The starting design was a 120-residue nanobody set against loops and a helical stretch of a glutaredoxin domain-containing protein from unclassified Candidatus Peregrinibacteria. All structures and outcomes here were computed, not measured, and real binding may differ.

Target sequence: MHTCLTMPTFDLYCFPHCVDCEMLKEELRRRKIPFSNHDVSSSAAELTSMKVLTEGIVHFPVLVVDKDTEHIRVAAGLEDAKWLL

Starting nanobody: QVQLQESGGGLVQPGGSLRLSCAASGLISDINIMSWYRQAPGKERELVATTWSDLDVIQYADSVKGRFTISRDNAKNTVSLQMNSLKPEDTAVYYCNLHEILEDGSENYWGQGTQVTVSS

This is the structural model for those sequences.
């Protein structure tokens, strides 16, 4: 499979003090993968946005690859998120 | 305006137990997070345990896992912290926090704290 000419994007949905979320952030940093962090505890709108992406599944951390594209991939939970890296 | 009242602190010997309670009064959002924090003299405030109102999400600091249990009663808007196998290192002022998740933002409320002292 050919690598895309653009780098994949990573959006992480978490909340403060989430242990598995911090473990995933450390793995992303270790691999030098830039990501955008979304705090789902900051508003009901943030939490709802995550739930739309996961089709209602709530299992942190949530990692979204290539958000807002037709190639979007969504993982809920630490182990599933690691598979997308 | 939400108010928080902690209770249950005190002096206990190492290996003993205490149960802290925090009652929230006022109008509280359906989606919220209640947490216990602690602060020892000369140290920064640190998270001890947290629980969400509507989600099955519970977190503990590594230092208290297996010894402390957080629970909540949503009908009474009360969170409790059962602290077992207490150590001198657990000595601190324990604070209750309520984090309300609102449609367009969030609000944080803090209690005044309750002292826990573990000493022989």
């Amino acid at each position: 499979m050919h690598t895309c000419l653009t780098m994949p994007t990573f959006d992480l949905y978490c909340f403060p003090h989430c242990v598995d979320c911090e473990m995933l952030k450390e793995e992303l940093r270790r691999r030098k993968i830039p990501f955008s962090n979304h705090d789902v505890s900051s508003s009901a709108a943030e939490l709802t946005s995550m739930k739309v992406l996961t089709e209602g599944i709530v299992h942190f951390p949530v990692l979204v690859v290539d958000k807002d594209t037709e190639h979007i991939r969504v993982a809920a939970g630490l182990e599933d998120a690691k598979w997308l890296l | 305006q939400v108010q928080l009242q902690e209770s249950g602190g005190g002096l206990v010997q190492p290996g003993g137990s205490l149960r802290l309670s925090c009652a929230a009064s006022g109008l509280i959002s359906d989606i919220n997070i209640m947490s216990w924090y602690r602060q020892a003299p000369g140290k920064e405030r640190e998270l001890v345990a947290t629980t969400w109102s509507d989600l099955d999400v519970i977190q503990y600091a590594d230092s208290v896992k297996g010894r402390f249990t957080i629970s909540r009663d949503n009908a009474k808007n009360t969170v409790s912290l059962q602290m077992n196998s207490l150590k001198p290192e657990d000595t601190a002022v324990y604070y209750c926090n309520l984090h309300e998740i609102l449609e367009d933002g969030s609000e944080n409320y803090w209690g005044q704290g309750t002292q826990v002292t573990v000493s022989s």

Numbering runs sequentially along each chain, not by an antibody scheme. In CDR2, W52 lay against target F15, V40, S41 and L47, with L55, V57 and Q59 extending the interface. In CDR3, H99, I101, L102 and S106 followed the target from S41 to A44. I31 of CDR1 met target L47, while framework Y37 and the binder's own L47 met target H17.

## Round 1

Given I33F, I101F and E103D, predicted binding dropped sharply from that of the starting design. I101 had rested on target S41, S43 and A44, whereas I33 and E103 only grazed the target. A phenyl ring may have been too bulky at 101, but the variant could not be placed reliably, leaving its contacts unknown.

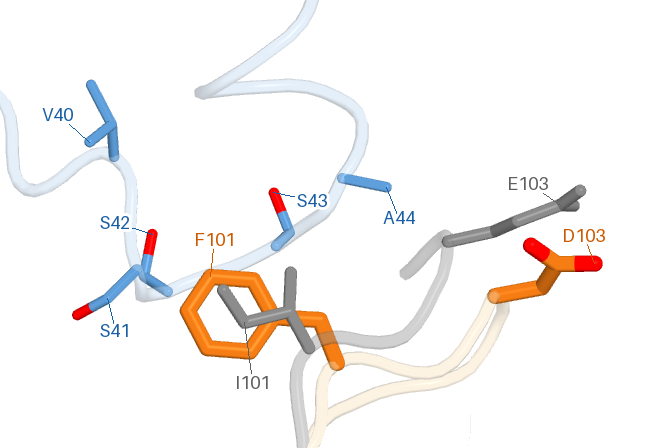
I101F and E103D overlaid on the earlier pose near target V40 to A44, with old side chains gray, new ones orange and target residues blue. The close-ups each come from a single predicted structure, whose polar contacts are dashed; the description keeps to bonds found in a majority of the models.

## Round 2

The I33L, L55P and L102I variant was predicted to bind far less strongly than the running best. Its position on the target was uncertain. L55 had covered target V58, and proline, which is shorter and restricts the backbone, may have reshaped CDR2.

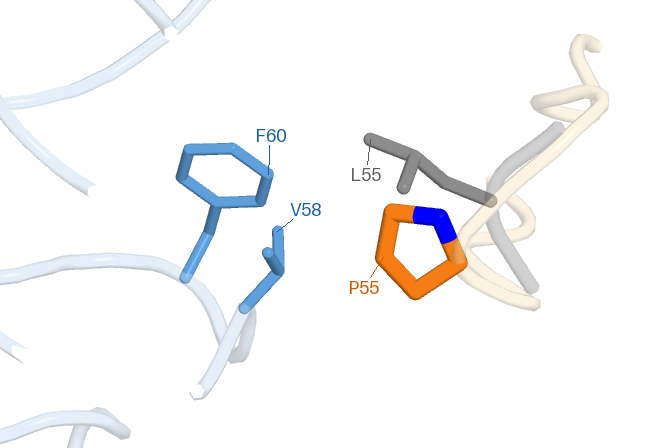
L55P beside target V58 and F60.

## Round 3

With W52T, I101N and G105S, modelled binding appeared greatly diminished. No dependable complex emerged. Both W52 and I101 had supplied nonpolar surface around target S41, which small threonine and polar asparagine probably could not replace.

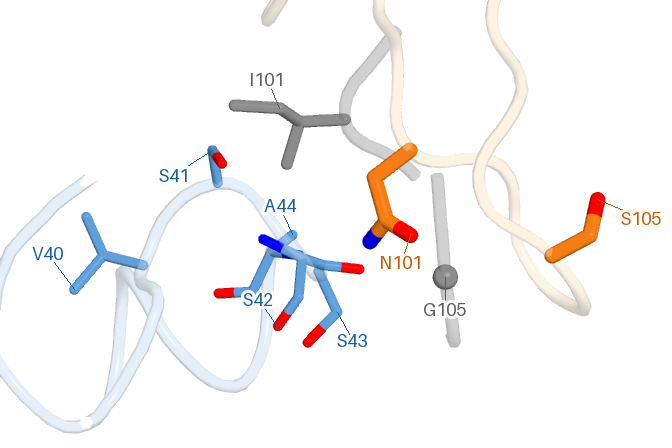
I101N and G105S overlaid on the earlier pose near target V40 to A44.

## Round 4

Expected binding fell steeply with W52F, H99Y and G105E. Phenylalanine offers less surface than tryptophan to the patch around target F15, and tyrosine may be too long to reproduce the hydrogen bond from H99 to the backbone of target S41. Without a trustworthy pose, neither explanation could be checked.

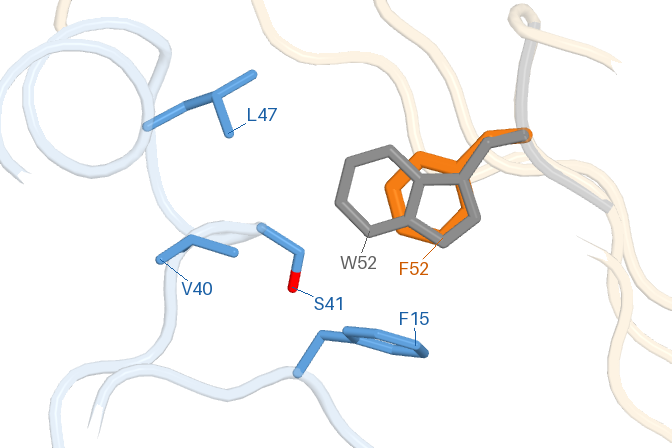
W52F overlaid on the earlier pose among target F15, V40, S41 and L47.

## Round 5

Carrying Q59V, I101N and L102I, the nanobody was computed to bind much more weakly than the running best. Its placement was unresolved. Q59 had touched target F15 and C18 and hydrogen-bonded to the V19 backbone, but its role was not isolated. I101N and L102I had each appeared in an earlier loss.

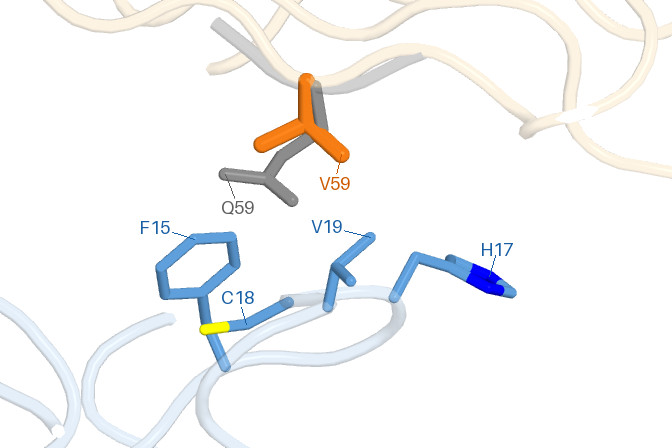
Q59V overlaid on the earlier pose near target F15, H17, C18 and V19.

## Round 6

In the presence of Q59W, L102D and S106F, predicted binding was severely reduced. Large rings replaced glutamine beside target F15 and serine against target S42. Crowding was plausible at either site, although the modelled arrangement was too uncertain to show it.

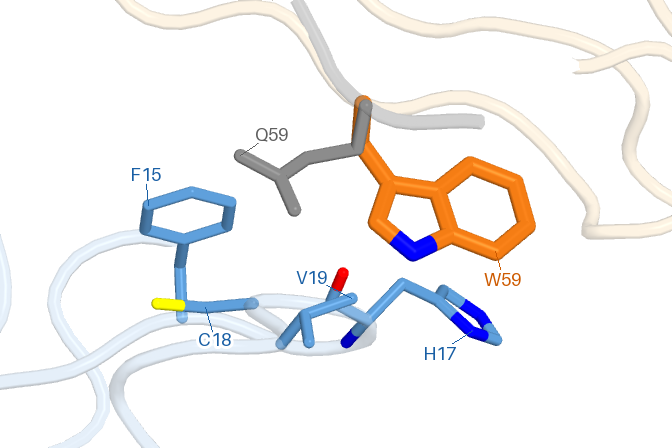
Q59W with target F15, H17, C18 and V19.

## Round 7

Given I33S, H99T and S106Y, computed binding dropped a long way. The variant found no convincing position. Threonine probably could not reach the target S41 backbone as H99 had, and tyrosine again put a ring where a small serine had met target S42.

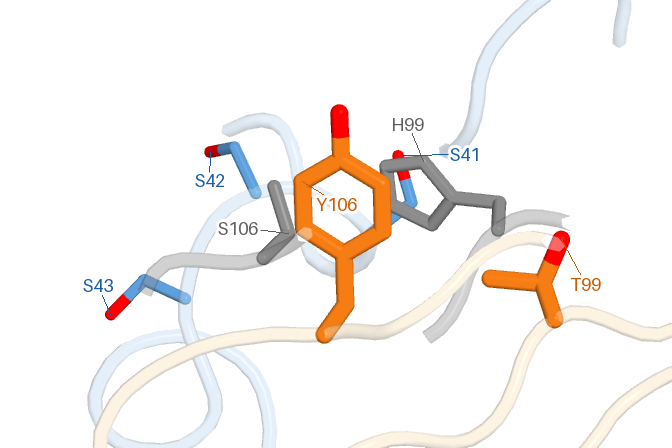
S106Y and H99T beside target S41, S42 and S43.

## Round 8

The W52I, I101N and L102V variant was expected to bind far less strongly than the running best. Its contacts could not be assigned. Isoleucine kept position 52 hydrophobic but lacked the flat ring that had spanned target F15 and L47, though the recurring I101N could equally have explained the loss.

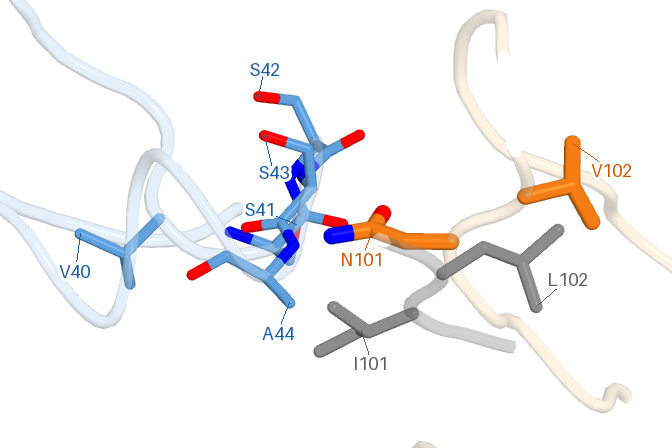
I101N and L102V overlaid on the earlier pose near target V40 to A44.

## Round 9

With I33V, L102N and S106H, modelled binding appeared much weaker. No reliable pose was obtained. L102 had bonded to target A44 through its backbone, which asparagine could in principle also do, so suspicion leaned toward added bulk against target S42 or altered packing at binder position 33.

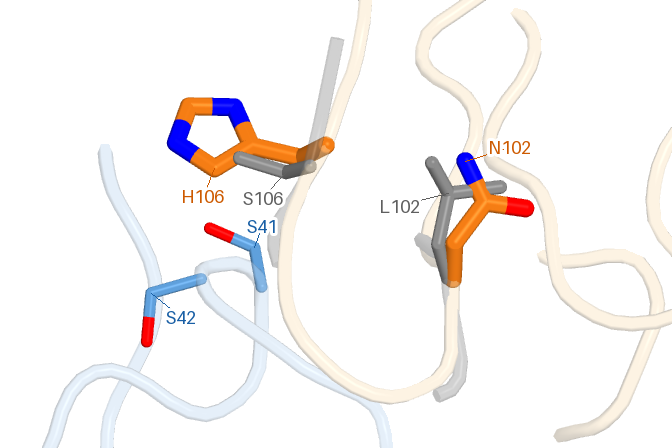
S106H and L102N with target S41 and S42.

## Round 10

Predicted binding fell heavily given I33F, V57W and Q59I. V57 had fitted against target F15 and F60. Tryptophan suits such aromatic neighbours chemically but may have been too large, an idea the poorly determined complex could not confirm.

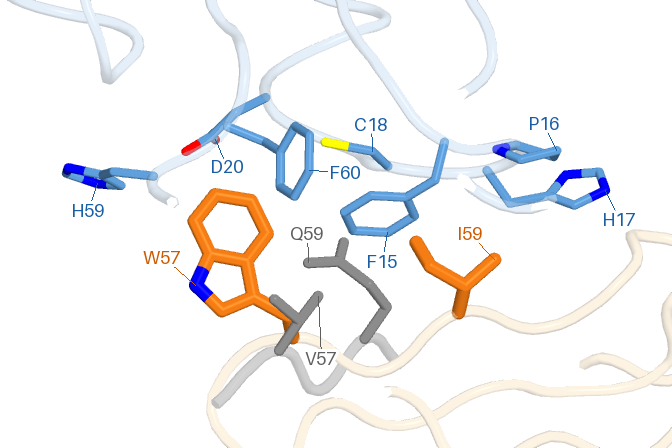
V57W and Q59I among target F15, P16, H17, C18, D20, H59 and F60.

## Round 11

The L55R, I101V and L102P variant was modelled as binding far more weakly than the running best. Its placement was doubtful. Arginine brought charge toward hydrophobic target V58, and valine shortened the side chain at 101. Proline, lacking an amide hydrogen, may also have disrupted backbone pairing with target A44.

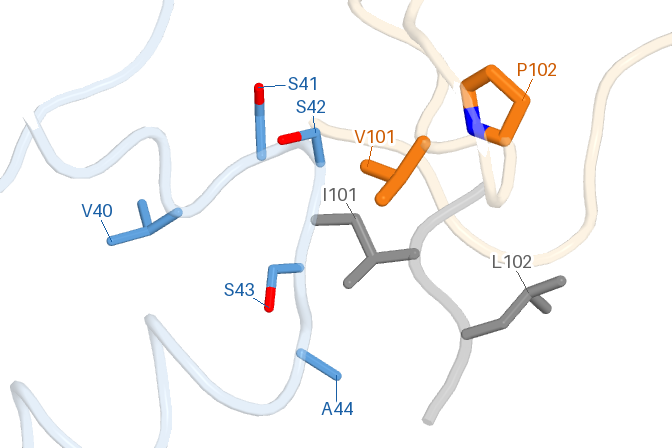
I101V and L102P along target V40 to A44.

## Round 12

In the presence of W52F, E103D and G105P, computed binding appeared greatly diminished. No credible pose remained. The smaller ring may have covered the target F15 patch less well, and although G105 had only brushed target S42 and S43, proline there could have distorted CDR3.

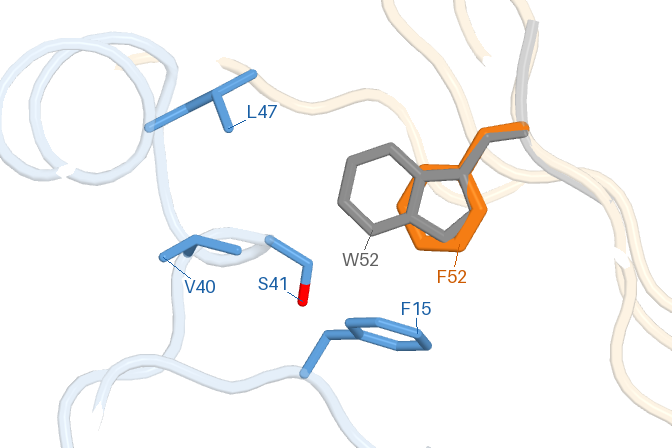
W52F overlaid on the earlier pose beside target F15, V40, S41 and L47.

## Round 13

Given I33R, L55Q and S106T, expected binding declined sharply. Two hydrophobic side chains became charged or polar, including the one on target V58, and a methyl group was added beside target S42. The new contacts were too uncertain to tell which mattered.

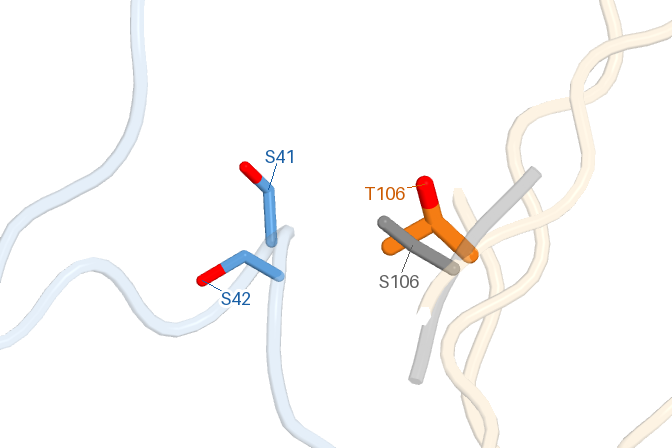
S106T next to target S41 and S42.

## Round 14

The L55I, L102Y and E103D variant was predicted to bind about as strongly as the running best, and the starting design was retained. I55 reached target F60 as well as V58, Y102 kept the backbone bond to target A44, and D103 paired with the backbone of target A45. Binder D54 gained a salt bridge to target K51, H99 settled against target S41, and the Q59 hydrogen bond moved from target V19 to H17. The contacts did not explain why these additions brought no clear gain.

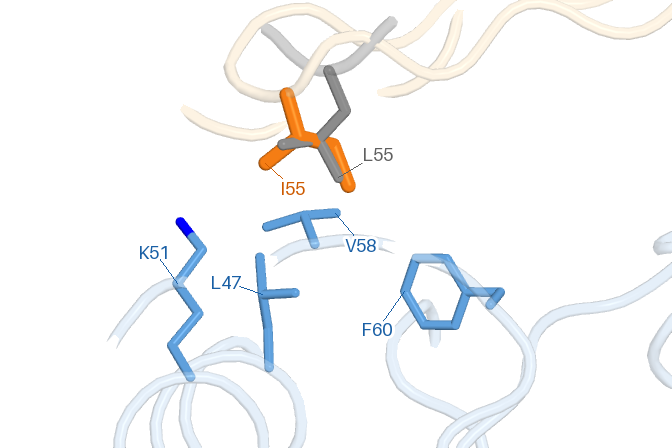
L55I among target L47, K51, V58 and F60.

## Round 15

With V57I, Q59V and D104Y, predicted binding appeared enhanced, and all three substitutions were carried forward. I57 stayed on target F15 and F60, while Y104 lay against target A45, where aspartate had merely skimmed S43. V59 made only glancing contact with target F15 and H17, giving up the bond to V19, and binder Y37 lost its bond to target H17. Extra nonpolar packing may have outweighed these losses, though no single substitution could be credited.

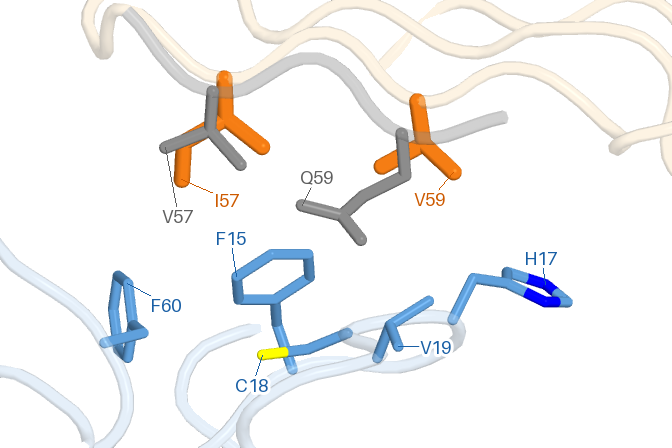
Q59V and V57I with target F15, H17, C18, V19 and F60.

## Round 16

Given L55W, I57M and E103V, modelled binding dropped far below that of the new running best. Yet W55 still met target L47 and V58, M57 added target V58 to F15 and F60, and V103 kept the backbone bond that E103 had by then formed with target A45. Elsewhere, W52 lost target V40 and V59 gained packing on target H17. These small shifts did not account for so large a loss. Bulk at 55, flexibility at 57 or the missing charge at 103 may have contributed.

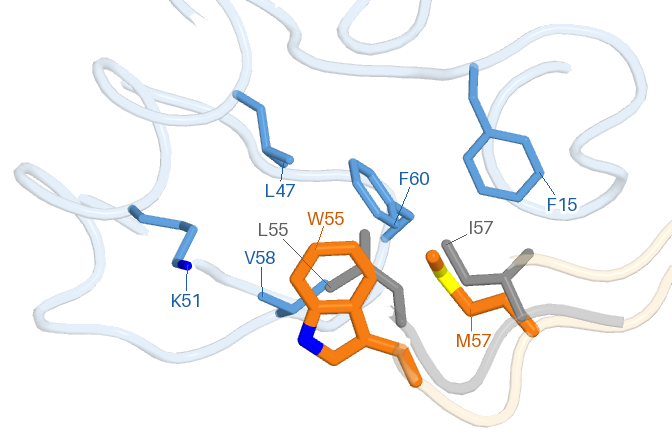
L55W and I57M among target F15, L47, K51, V58 and F60.

## Round 17

The L102H, E103D and G105D variant was computed to bind more strongly than the running best, and replaced it. H102 kept its backbone bond to target A44, while D103 paired with the backbones of both A44 and A45. D105 remained marginal, but S106 gained a backbone bond to target S42. Y37 recovered its bond to target H17, and I31 left target L47. Since the new CDR3 bonds ran between backbones, the substitutions probably helped by adjusting the loop's shape.

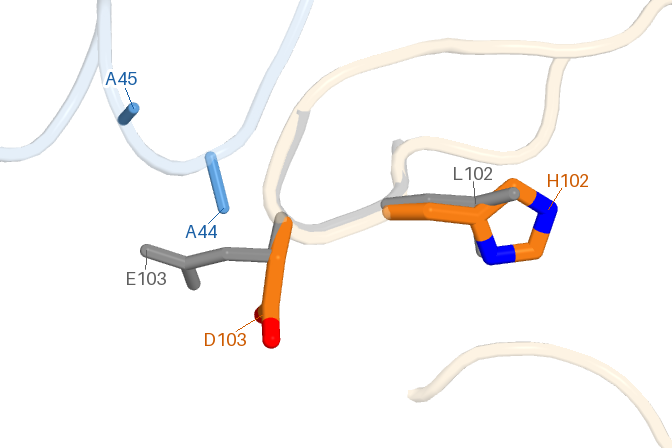
E103D and L102H beside target A44 and A45.

## Round 18

In the presence of I33W, Y104D and S106D, expected binding appeared severely diminished, and the substitutions were discarded. The variant could not be positioned with confidence. Y104D removed the ring lying on target A45, S106D put charge against target S42, and tryptophan at 33 may have crowded the neighbouring binder loops.

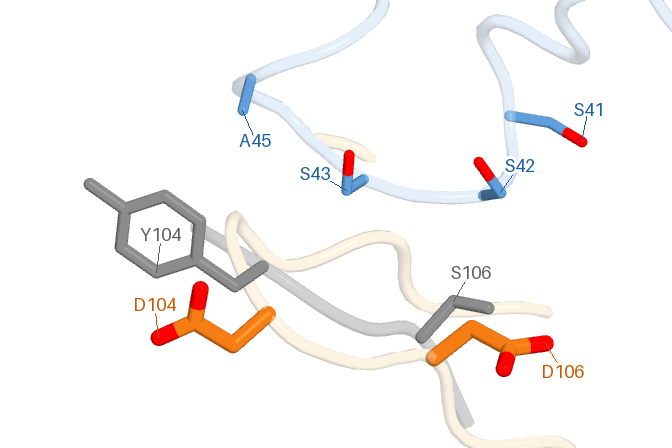
S106D and Y104D overlaid on the earlier pose near target S41, S42, S43 and A45.

## The resulting design

The best design came from round 17 and carried V57I, Q59V, L102H, E103D, D104Y and G105D. It was predicted to bind far better than the start, with moderate confidence in the modelled interface.

Final nanobody: QVQLQESGGGLVQPGGSLRLSCAASGLISDINIMSWYRQAPGKERELVATTWSDLDIIVYADSVKGRFTISRDNAKNTVSLQMNSLKPEDTAVYYCNLHEIHDYDSENYWGQGTQVTVSS

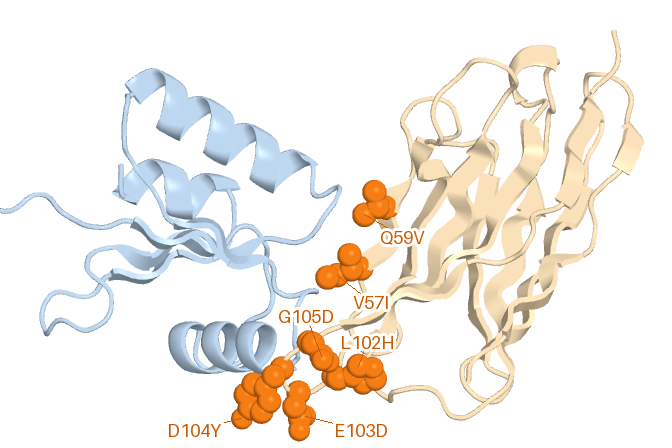
The whole final complex, with the target pale blue, the binder pale orange and side chains that differ from the start as orange spheres.

The predictions favored hydrophobic cover for target F15, V40, L47, V58 and F60, supplied by tryptophan at binder position 52 and modest aliphatic side chains at 55, 57 and 59. The hydrogen bond from Q59 was dispensable. Alongside, framework Y37 and L47 held target H17.

They also favored a CDR3 that followed target S41 to A45, with H99 bonding to the S41 backbone, I101 and Y104 providing packing, and positions 102, 103 and 106 pairing backbone to backbone. Leucine, tyrosine and histidine all supported that pairing at 102, while the best design had aspartate at 103 and a small serine at 106.

The predictions argued against replacing binder W52, H99, I101, S106 or even the lightly engaged I33, since every variant that did so fared far worse. The same held for proline at 55, 102 or 105 and tryptophan at 55, 57 or 59. Because substitutions always came in threes, these cautions apply to combinations: Q59V and E103D each appeared in large losses and still ended up in the design the predictions favored most.